Q: What are the target and the starting design?

A: The target is acyl carrier protein from Bacillaceae: MDKVFIKIINTYLQEELCFDTKDTDLKELGLDSLASIELLLELEEMYDITFPDELLTEDTFSSGSNLWGVLNNLKENSEAS

The starting binder is a nanobody, numbered sequentially along its chain: QVQLQESGGGSVQAGGSLTLSCAASGYVYDLRAMGWFRQAPGKENEGVAAISTRGDPTTYADSVKGRFTISRDNAKDTVYLRMNSLKPEDTAIYYCASRKYDREYPNGPRYWGQGTQVTVSS

Computed backbone of the complex, before any changes:
């Protein structure tokens, strides 16, 4: 999980995302629906990606690890070797 | 400073529809997203739906998916929540909210409207 990602996501949470909470539901860490949109927009800018609507599921936001996994997969697909 | 004004609340029978509006005014240039929250008597405030100021992406609470649609007026600065198939458990005060984008202080205070009452009777 990238340091930049952790820094960005923690600006939208009430409780810290860290190794101990990487699998905790982001809503339990304080991410609400409005903050979710703000977070997605910042991640799209930082990583130069676009989150397709079909990947914006409850499961995607069920942990920091899950959101990172979706983001990283989008990065790898856009950078195809 | 940003002002948010909700409208469109009211009373409706179960199965009915209402559309809420939220008009933003003031220094709206720095807003990136707008959302709807609701608070039922004796419950905590919960997020209902949110939309980027460019029109996508959108998010919805699971309890309203398929029934509620958030949209934005392309002209500017007004967000709508179309509520279909309303149920008594949707009864709440609905609040519009937004926040100034600030990369240094993204957790800044939110702007809130005064709220609009939605009452769904069976």
């Amino acid at each position: 999980m990238d340091k930049v990602f952790i820094k960005i996501i923690n600006t939208y949470l009430q409780e810290e995302l860290c190794f101990d909470t990487k699998d905790t539901d982001l809503k339990e860490l304080g991410l609400d629906s409005l903050a979710s949109i703000e977070l997605l927009l910042e991640l799209e800018e930082m990583y130069d990606i676009t989150f397709p609507d079909e990947l914006l599921t409850e499961d995607t936001f069920s942990s920091g690890s899950n959101l990172w996994g979706v983001l990283n997969n989008l990065k790898e697909n856009s950078e195809a070797s | 400073q940003v002002q948010l004004q909700e409208s469109g609340g009211g009373s409706v029978q179960a199965g009915g529809s209402l559309t809420l509006s939220c008009a933003a005014s003031g220094y709206v240039y720095d807003l990136r997203a707008m959302g709807w929250f609701r608070q039922a008597p004796g419950k905590e405030n919960e997020g209902v739906a949110a939309i980027s100021t460019r029109g996508d992406p959108t998010t919805y609470a699971d309890s309203v998916k398929g029934r509620f649609t958030i949209s934005r007026d392309n002209a500017k600065d007004t967000v709508y929540l179309r509520m279909n198939s309303l149920k008594p458990e949707d009864t709440a005060i609905y609040y519009c909210a937004s926040r100034k984008y600030d990369r240094e202080y993204p957790n800044g205070p939110r702007y809130w409207g005064q709220g609009t009452q939605v009452t769904v009777s069976s």

All structures and binding outcomes here are computed, and none has been tested by experiment.

Q: How does it sit?

A: Mainly along the target's helix from S33 to E45. Binder A33, F37, A50, S52, P57 and T59 cover a greasy strip of target L34, I37, L40 and L41. Binder R32, R54, R99 and R110 pair with target E45, E44, E38 and D32, respectively. This design is the first incumbent, and each round mutates the best so far.

Q: Round one makes S to A at position 52, against target L41, and R to Y at position 110, on target D32 and L34. What happens to predicted affinity?

A: It rises, making this the incumbent. A52 still meets L41, while Y110 lies on L34 and replaces the salt bridge to D32 with a hydrogen bond. Binder K65 also pairs with target E58. Less polar side chains plausibly suit the leucines, though neither mutation is isolated.

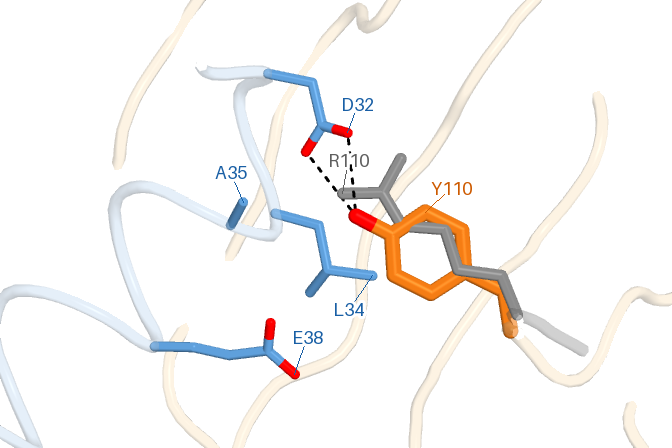
R to Y at position 110 near target D32 and L34, with the old side chain gray, the new orange and the target blue. Dashes in these pictures mark polar contacts in a single prediction; the text goes by what most predictions agree on, which may be fewer bonds.

Q: Next come M to P at position 34, grazing target L34, and P to R at position 57, on target I37, L40 and L56. Do they affect binding at all?

A: Yes, predicted binding weakens sharply, with no reliable pose. Proline may distort the binder's strand, and arginine brings charge to a greasy patch.

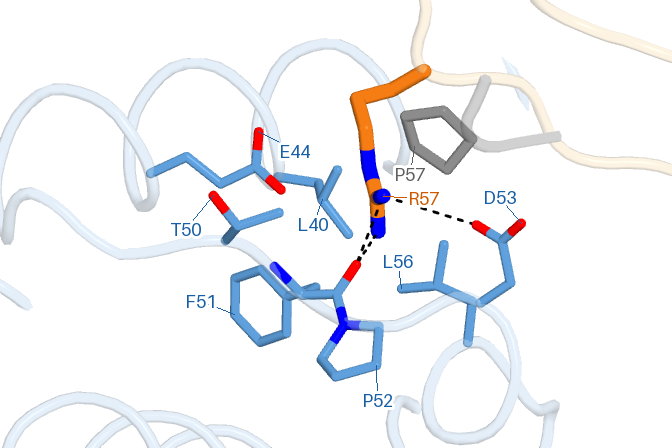
P to R at position 57 near target L40, E44 and L56.

Q: Consider G to L at position 35, A to S at 50, D to E at 56 and Y to R at 101. G35 grazes target L34, A50 meets target S33 and L34, D56 nears target D53, and Y101 brushes target E45. What would you expect?

A: Expect much weaker binding, with no credible placement. Leucine may not fit where glycine sat, but any of these could contribute.

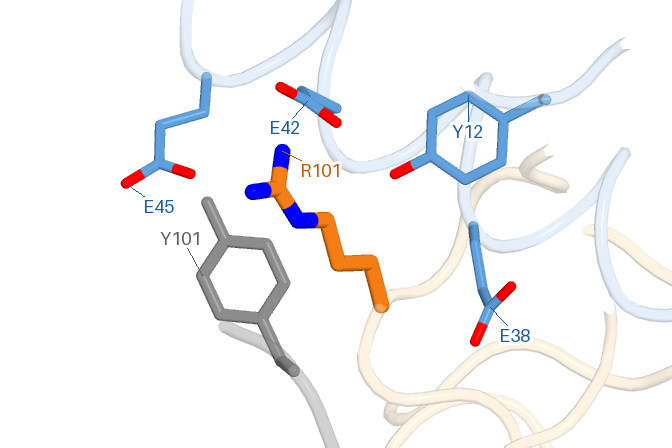
Y to R at position 101, overlaid on the earlier pose near target E42 and E45.

Q: T59 touches target S33 and I37, and N107 touches target T11. Might T to S at position 59 with N to H at 107 bind more poorly?

A: No, predicted binding is similar, and the incumbent stays. S59 adds a hydrogen bond to target S36, and H107 bonds to T11 and reaches target Y12. Binder Y110 loses its bond to target D32, perhaps offsetting those gains.

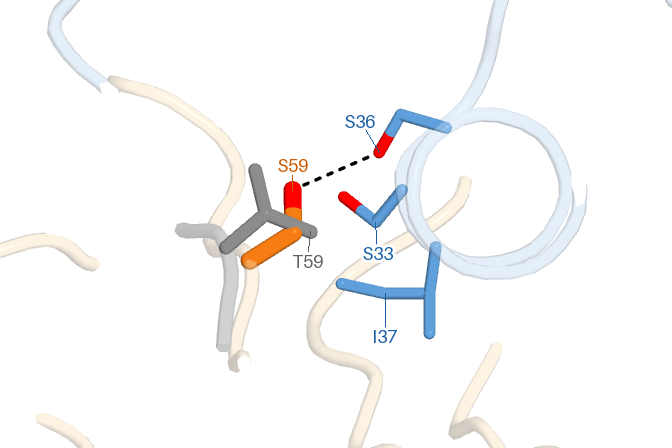
T to S at position 59 near target S33, S36 and I37.

Q: Is binding impaired by A to Y at position 33, on target I37, with S to E at 98, skimming target L34?

A: Yes, severely in the prediction, which finds no dependable pose. Tyrosine may crowd the helix, and glutamate may bury a charge.

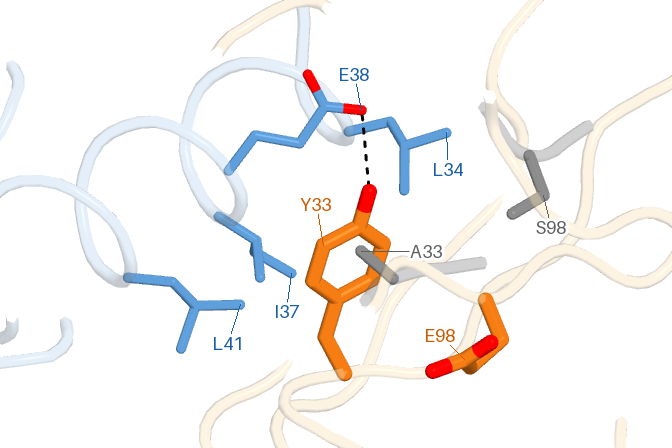
A to Y at position 33 and S to E at 98 near target L34 and I37.

Q: Characterise M to K at position 34, A to P at 97, R to Y at 103 and P to E at 106. The first two graze target L34, R103 pairs with target E45, and P106 rests on target T11.

A: Greatly impaired predicted binding, without a settled pose. Trading a salt bridge for an added acid probably suits this acidic target badly, and the other mutations may disturb the fold.

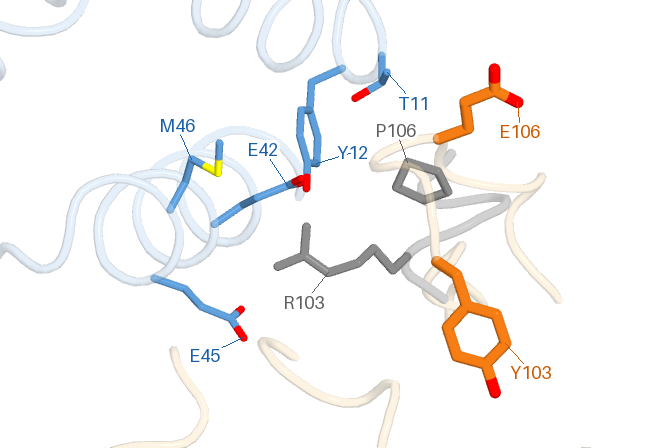
R to Y at position 103 and P to E at 106 near target T11 and E45.

Q: A50 meets target S33 and L34, and P57 meets target I37, L40 and L56. What do A to P at position 50 and P to M at 57 do to affinity?

A: They leave predicted affinity about level, so the incumbent stands. P50 adds target I37, and M57 extends to target L41 and E44. The salt bridges from binder R54 and K65 disappear, possibly cancelling the extra packing.

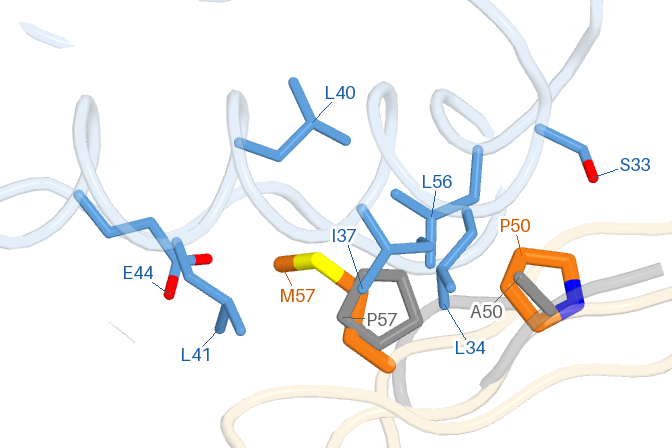
A to P at position 50 and P to M at 57 near target L34, I37 and L41.

Q: T59 lies on target S33 and I37, while Y110 bonds to target D32 and covers L34. Does T to E at position 59 with Y to F at 110 change anything?

A: Yes, it weakens predicted binding. E59 reaches target S36 and F61 but puts charge beside nonpolar groups. F110 keeps L34 yet lacks the hydroxyl for D32. Either could be the cost.

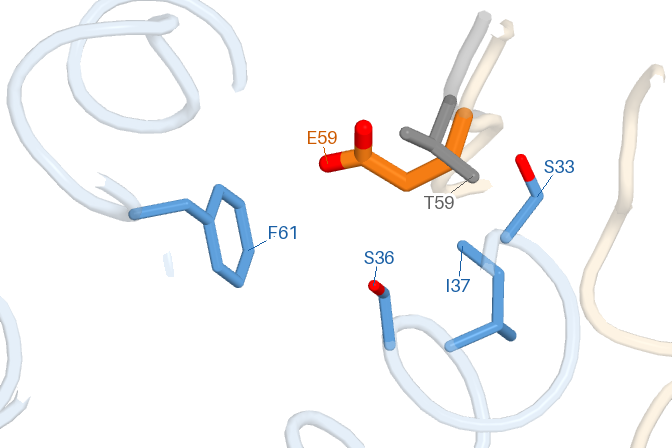
T to E at position 59 near target S33, S36, I37 and F61.

Q: Suppose R to P at position 32, S to P at 98, R to K at 99 and Y to S at 101. R32 holds target L41 and E45, R99 pairs with target E38, and S98 and Y101 skim target L34 and E45. Your expectation?

A: Far weaker binding, likely, as no trustworthy pose emerges. Both salt bridges are at risk, and the prolines may bend the loops.

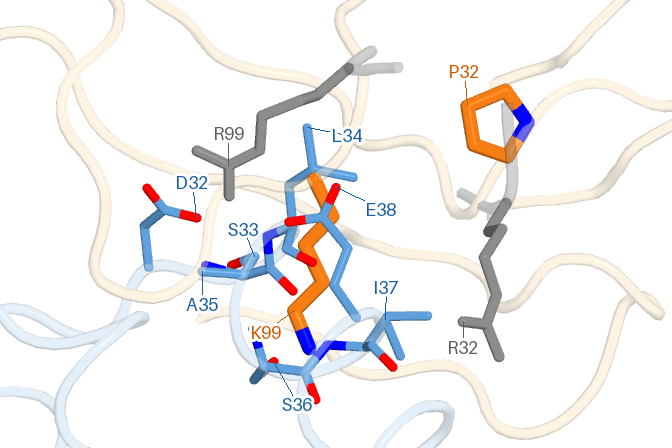
R to P at position 32 and R to K at 99, overlaid on the earlier pose near target I37 and E38.

Q: G35 grazes target L34, and Y110 engages target D32 and L34. Might G to K at position 35 with Y to L at 110 bind more poorly?

A: Yes, much poorer binding is expected, with the pose uncertain. Leucine cannot hydrogen-bond to D32, and lysine may lack room.

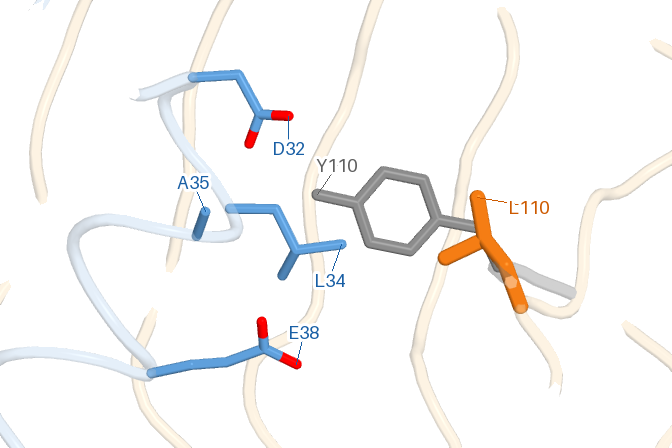
Y to L at position 110, overlaid on the earlier pose near target D32 and L34.

Q: Take R to Q at position 32, G to Y at 35, P to N at 57 and T to M at 59. On the target, these sites touch L41 and E45; marginally L34; I37, L40 and L56; and S33 and I37. Is binding impaired?

A: Yes, heavily, and the prediction gives no firm placement. Lost charge at 32, bulk at 35 and polarity at 57 are all suspects, so methionine at 59 cannot be judged.

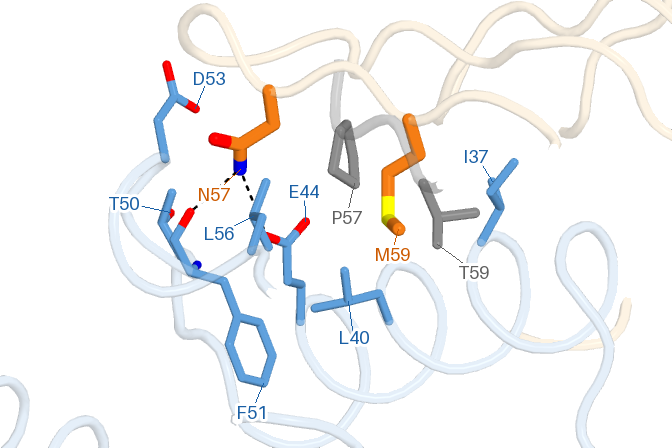
P to N at position 57 and T to M at 59 near target I37, L40 and L56.

Q: R32 and A52 both touch target L41, and R32 pairs with target E45. Characterise R to F at position 32 with A to Y at 52.

A: Badly impaired predicted binding, with no convincing pose. The salt bridge becomes impossible, and the rings may crowd L41.

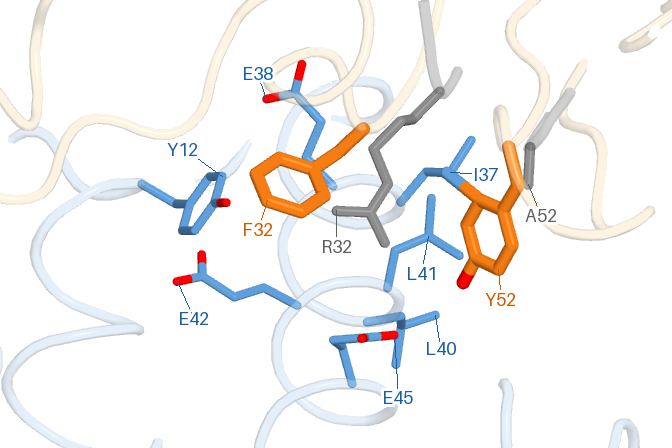
R to F at position 32 and A to Y at 52 near target L41 and E45.

Q: Now T to I at position 53, P to M at 57, T to L at 59 and K to R at 100. P57 meets target I37, L40 and L56, T59 meets target S33 and I37, and the others lack steady contact. What happens to affinity?

A: Predicted affinity rises, and this becomes the incumbent. M57 adds target L41, and L59 adds target L56, T57 and F61, while I53 and R100 stay uninvolved. Wider nonpolar coverage probably outweighs the lost salt bridges from binder R54 and K65. M57 brought no gain alongside P50, so leucine may matter, though it is not isolated.

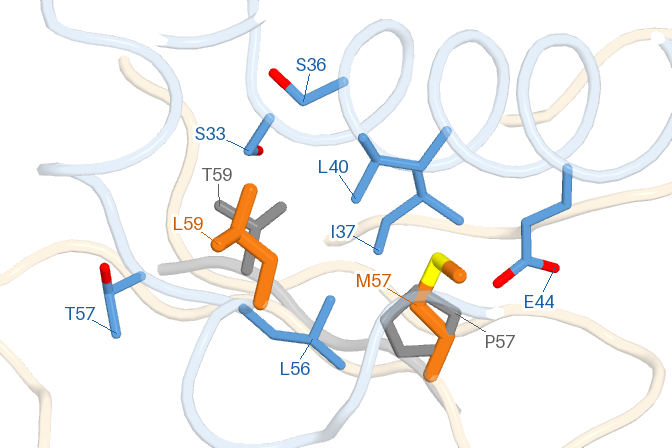
P to M at position 57 and T to L at 59 near target I37, L40 and L56.

Q: Next are G to N at position 35, L to S at 59, S to Y at 98 and R to K at 99. G35 and S98 skim target L34, L59 spans target I37 to F61, and R99 pairs with target E38. Any effect?

A: Yes, predicted binding collapses, leaving no reliable pose. Serine gives up leucine's reach but was tolerated earlier, which casts suspicion on the other mutations.

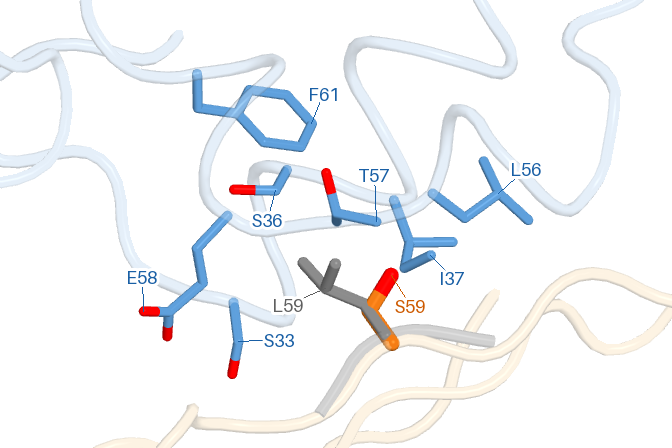
L to S at position 59, overlaid on the earlier pose near target I37, L56 and F61.

Q: What would you expect from A to V at position 33, M to I at 34, A to P at 50 and G to S at 55? A33 touches target I37, M34 and A50 graze target L34, and G55 has no steady contact.

A: Probably stronger binding, and this variant takes over as incumbent. V33 meets target L34, I37 and E38, and P50 settles on target S33, L34 and I37. Binder I34 and S55 make only glancing contact. Modest added bulk may fill gaps where tyrosine at 33 seemed too large.

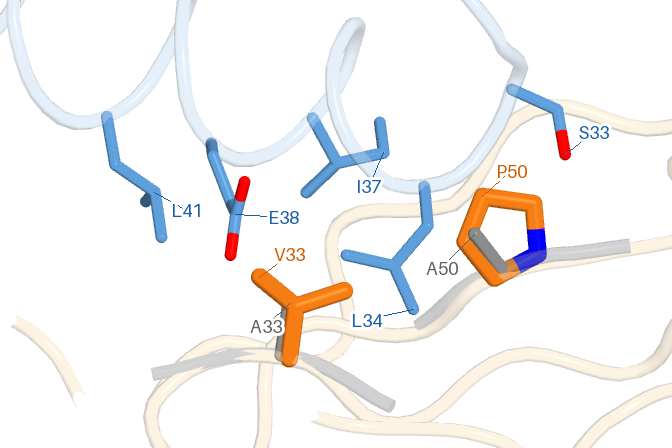
A to V at position 33 and A to P at 50 near target L34, I37 and E38.

Q: Consider R to Y at position 32, I to G at 34, R to K at 99 and N to L at 107. On the target, R32 holds L41, E42 and E45, I34 grazes L34, R99 pairs with E38, and N107 touches Y12. Might binding suffer?

A: Yes, far poorer binding is expected, with no stable placement. Disturbing both arginines may loosen the grip on the glutamates, and glycine may hollow the binder's core.

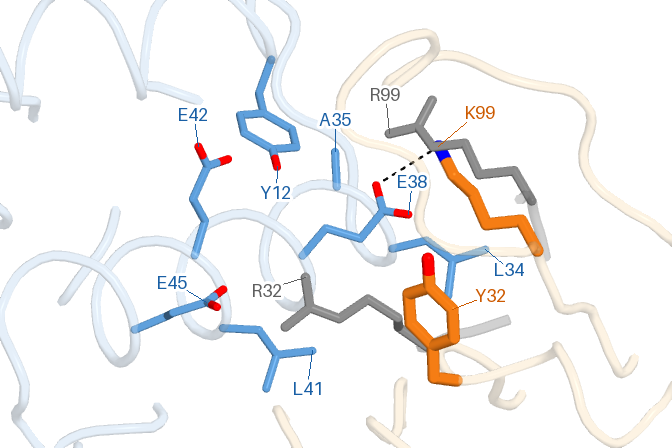
R to Y at position 32 and R to K at 99 near target E38, L41 and E45.

Q: Neither D30 nor D56 steadily touches the target. Is binding impaired by D to S at position 30 with D to G at 56?

A: Not at all; predicted binding improves, giving a new incumbent. Neither new residue makes steady contact. Binder N107 regains a hydrogen bond to target T11, while binder Y101 loses one to target E42. Contacts hardly explain the gain, but shedding negative charge may ease repulsion.

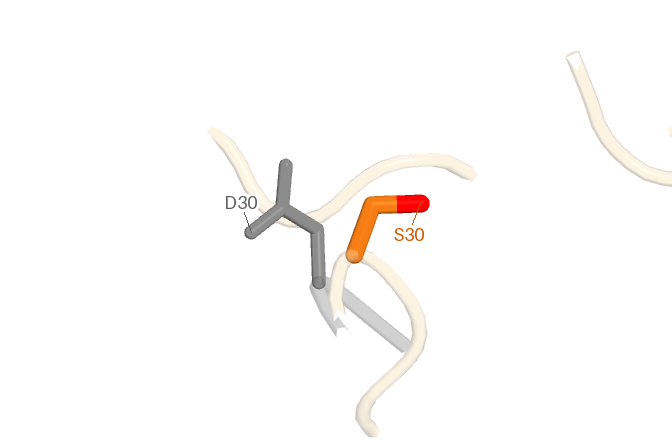
D to S at position 30, with no target residue close enough to draw.

Q: Which design is best overall?

A: That last incumbent, with a confidently modelled interface and far better predicted binding than the start: QVQLQESGGGSVQAGGSLTLSCAASGYVYSLRVIGWFRQAPGKENEGVAPIAIRSGMTLYADSVKGRFTISRDNAKDTVYLRMNSLKPEDTAIYYCASRRYDREYPNGPYYWGQGTQVTVSS

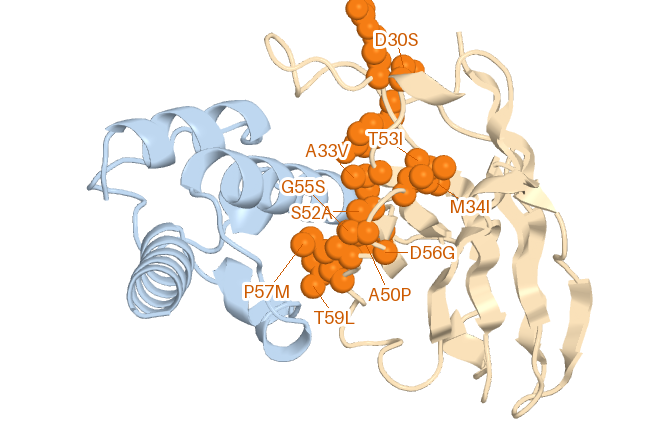
The final complex, target pale blue and binder pale orange, with side chains that differ from the start as orange spheres.

Q: What does this target want from a binder?

A: The predictions favor nonpolar cover over its greasy strip: compact binder residues V33, P50 and A52 against target L34, I37 and L41, framework F37 on L34, and longer M57 and L59 reaching target L40, L56 and F61. Around that, they favor binder R32 and R103 facing target E45, R99 facing E38, Y110 bonding to D32, P106 and N107 beside T11, and fewer acidic residues nearby.

They disfavor replacing binder G35, S98, R32 or R99, large rings at 33 or 52, polar residues at 57, acid at 59 and losing the hydroxyl at 110. Those mutations always came with others, so each warning is an inference.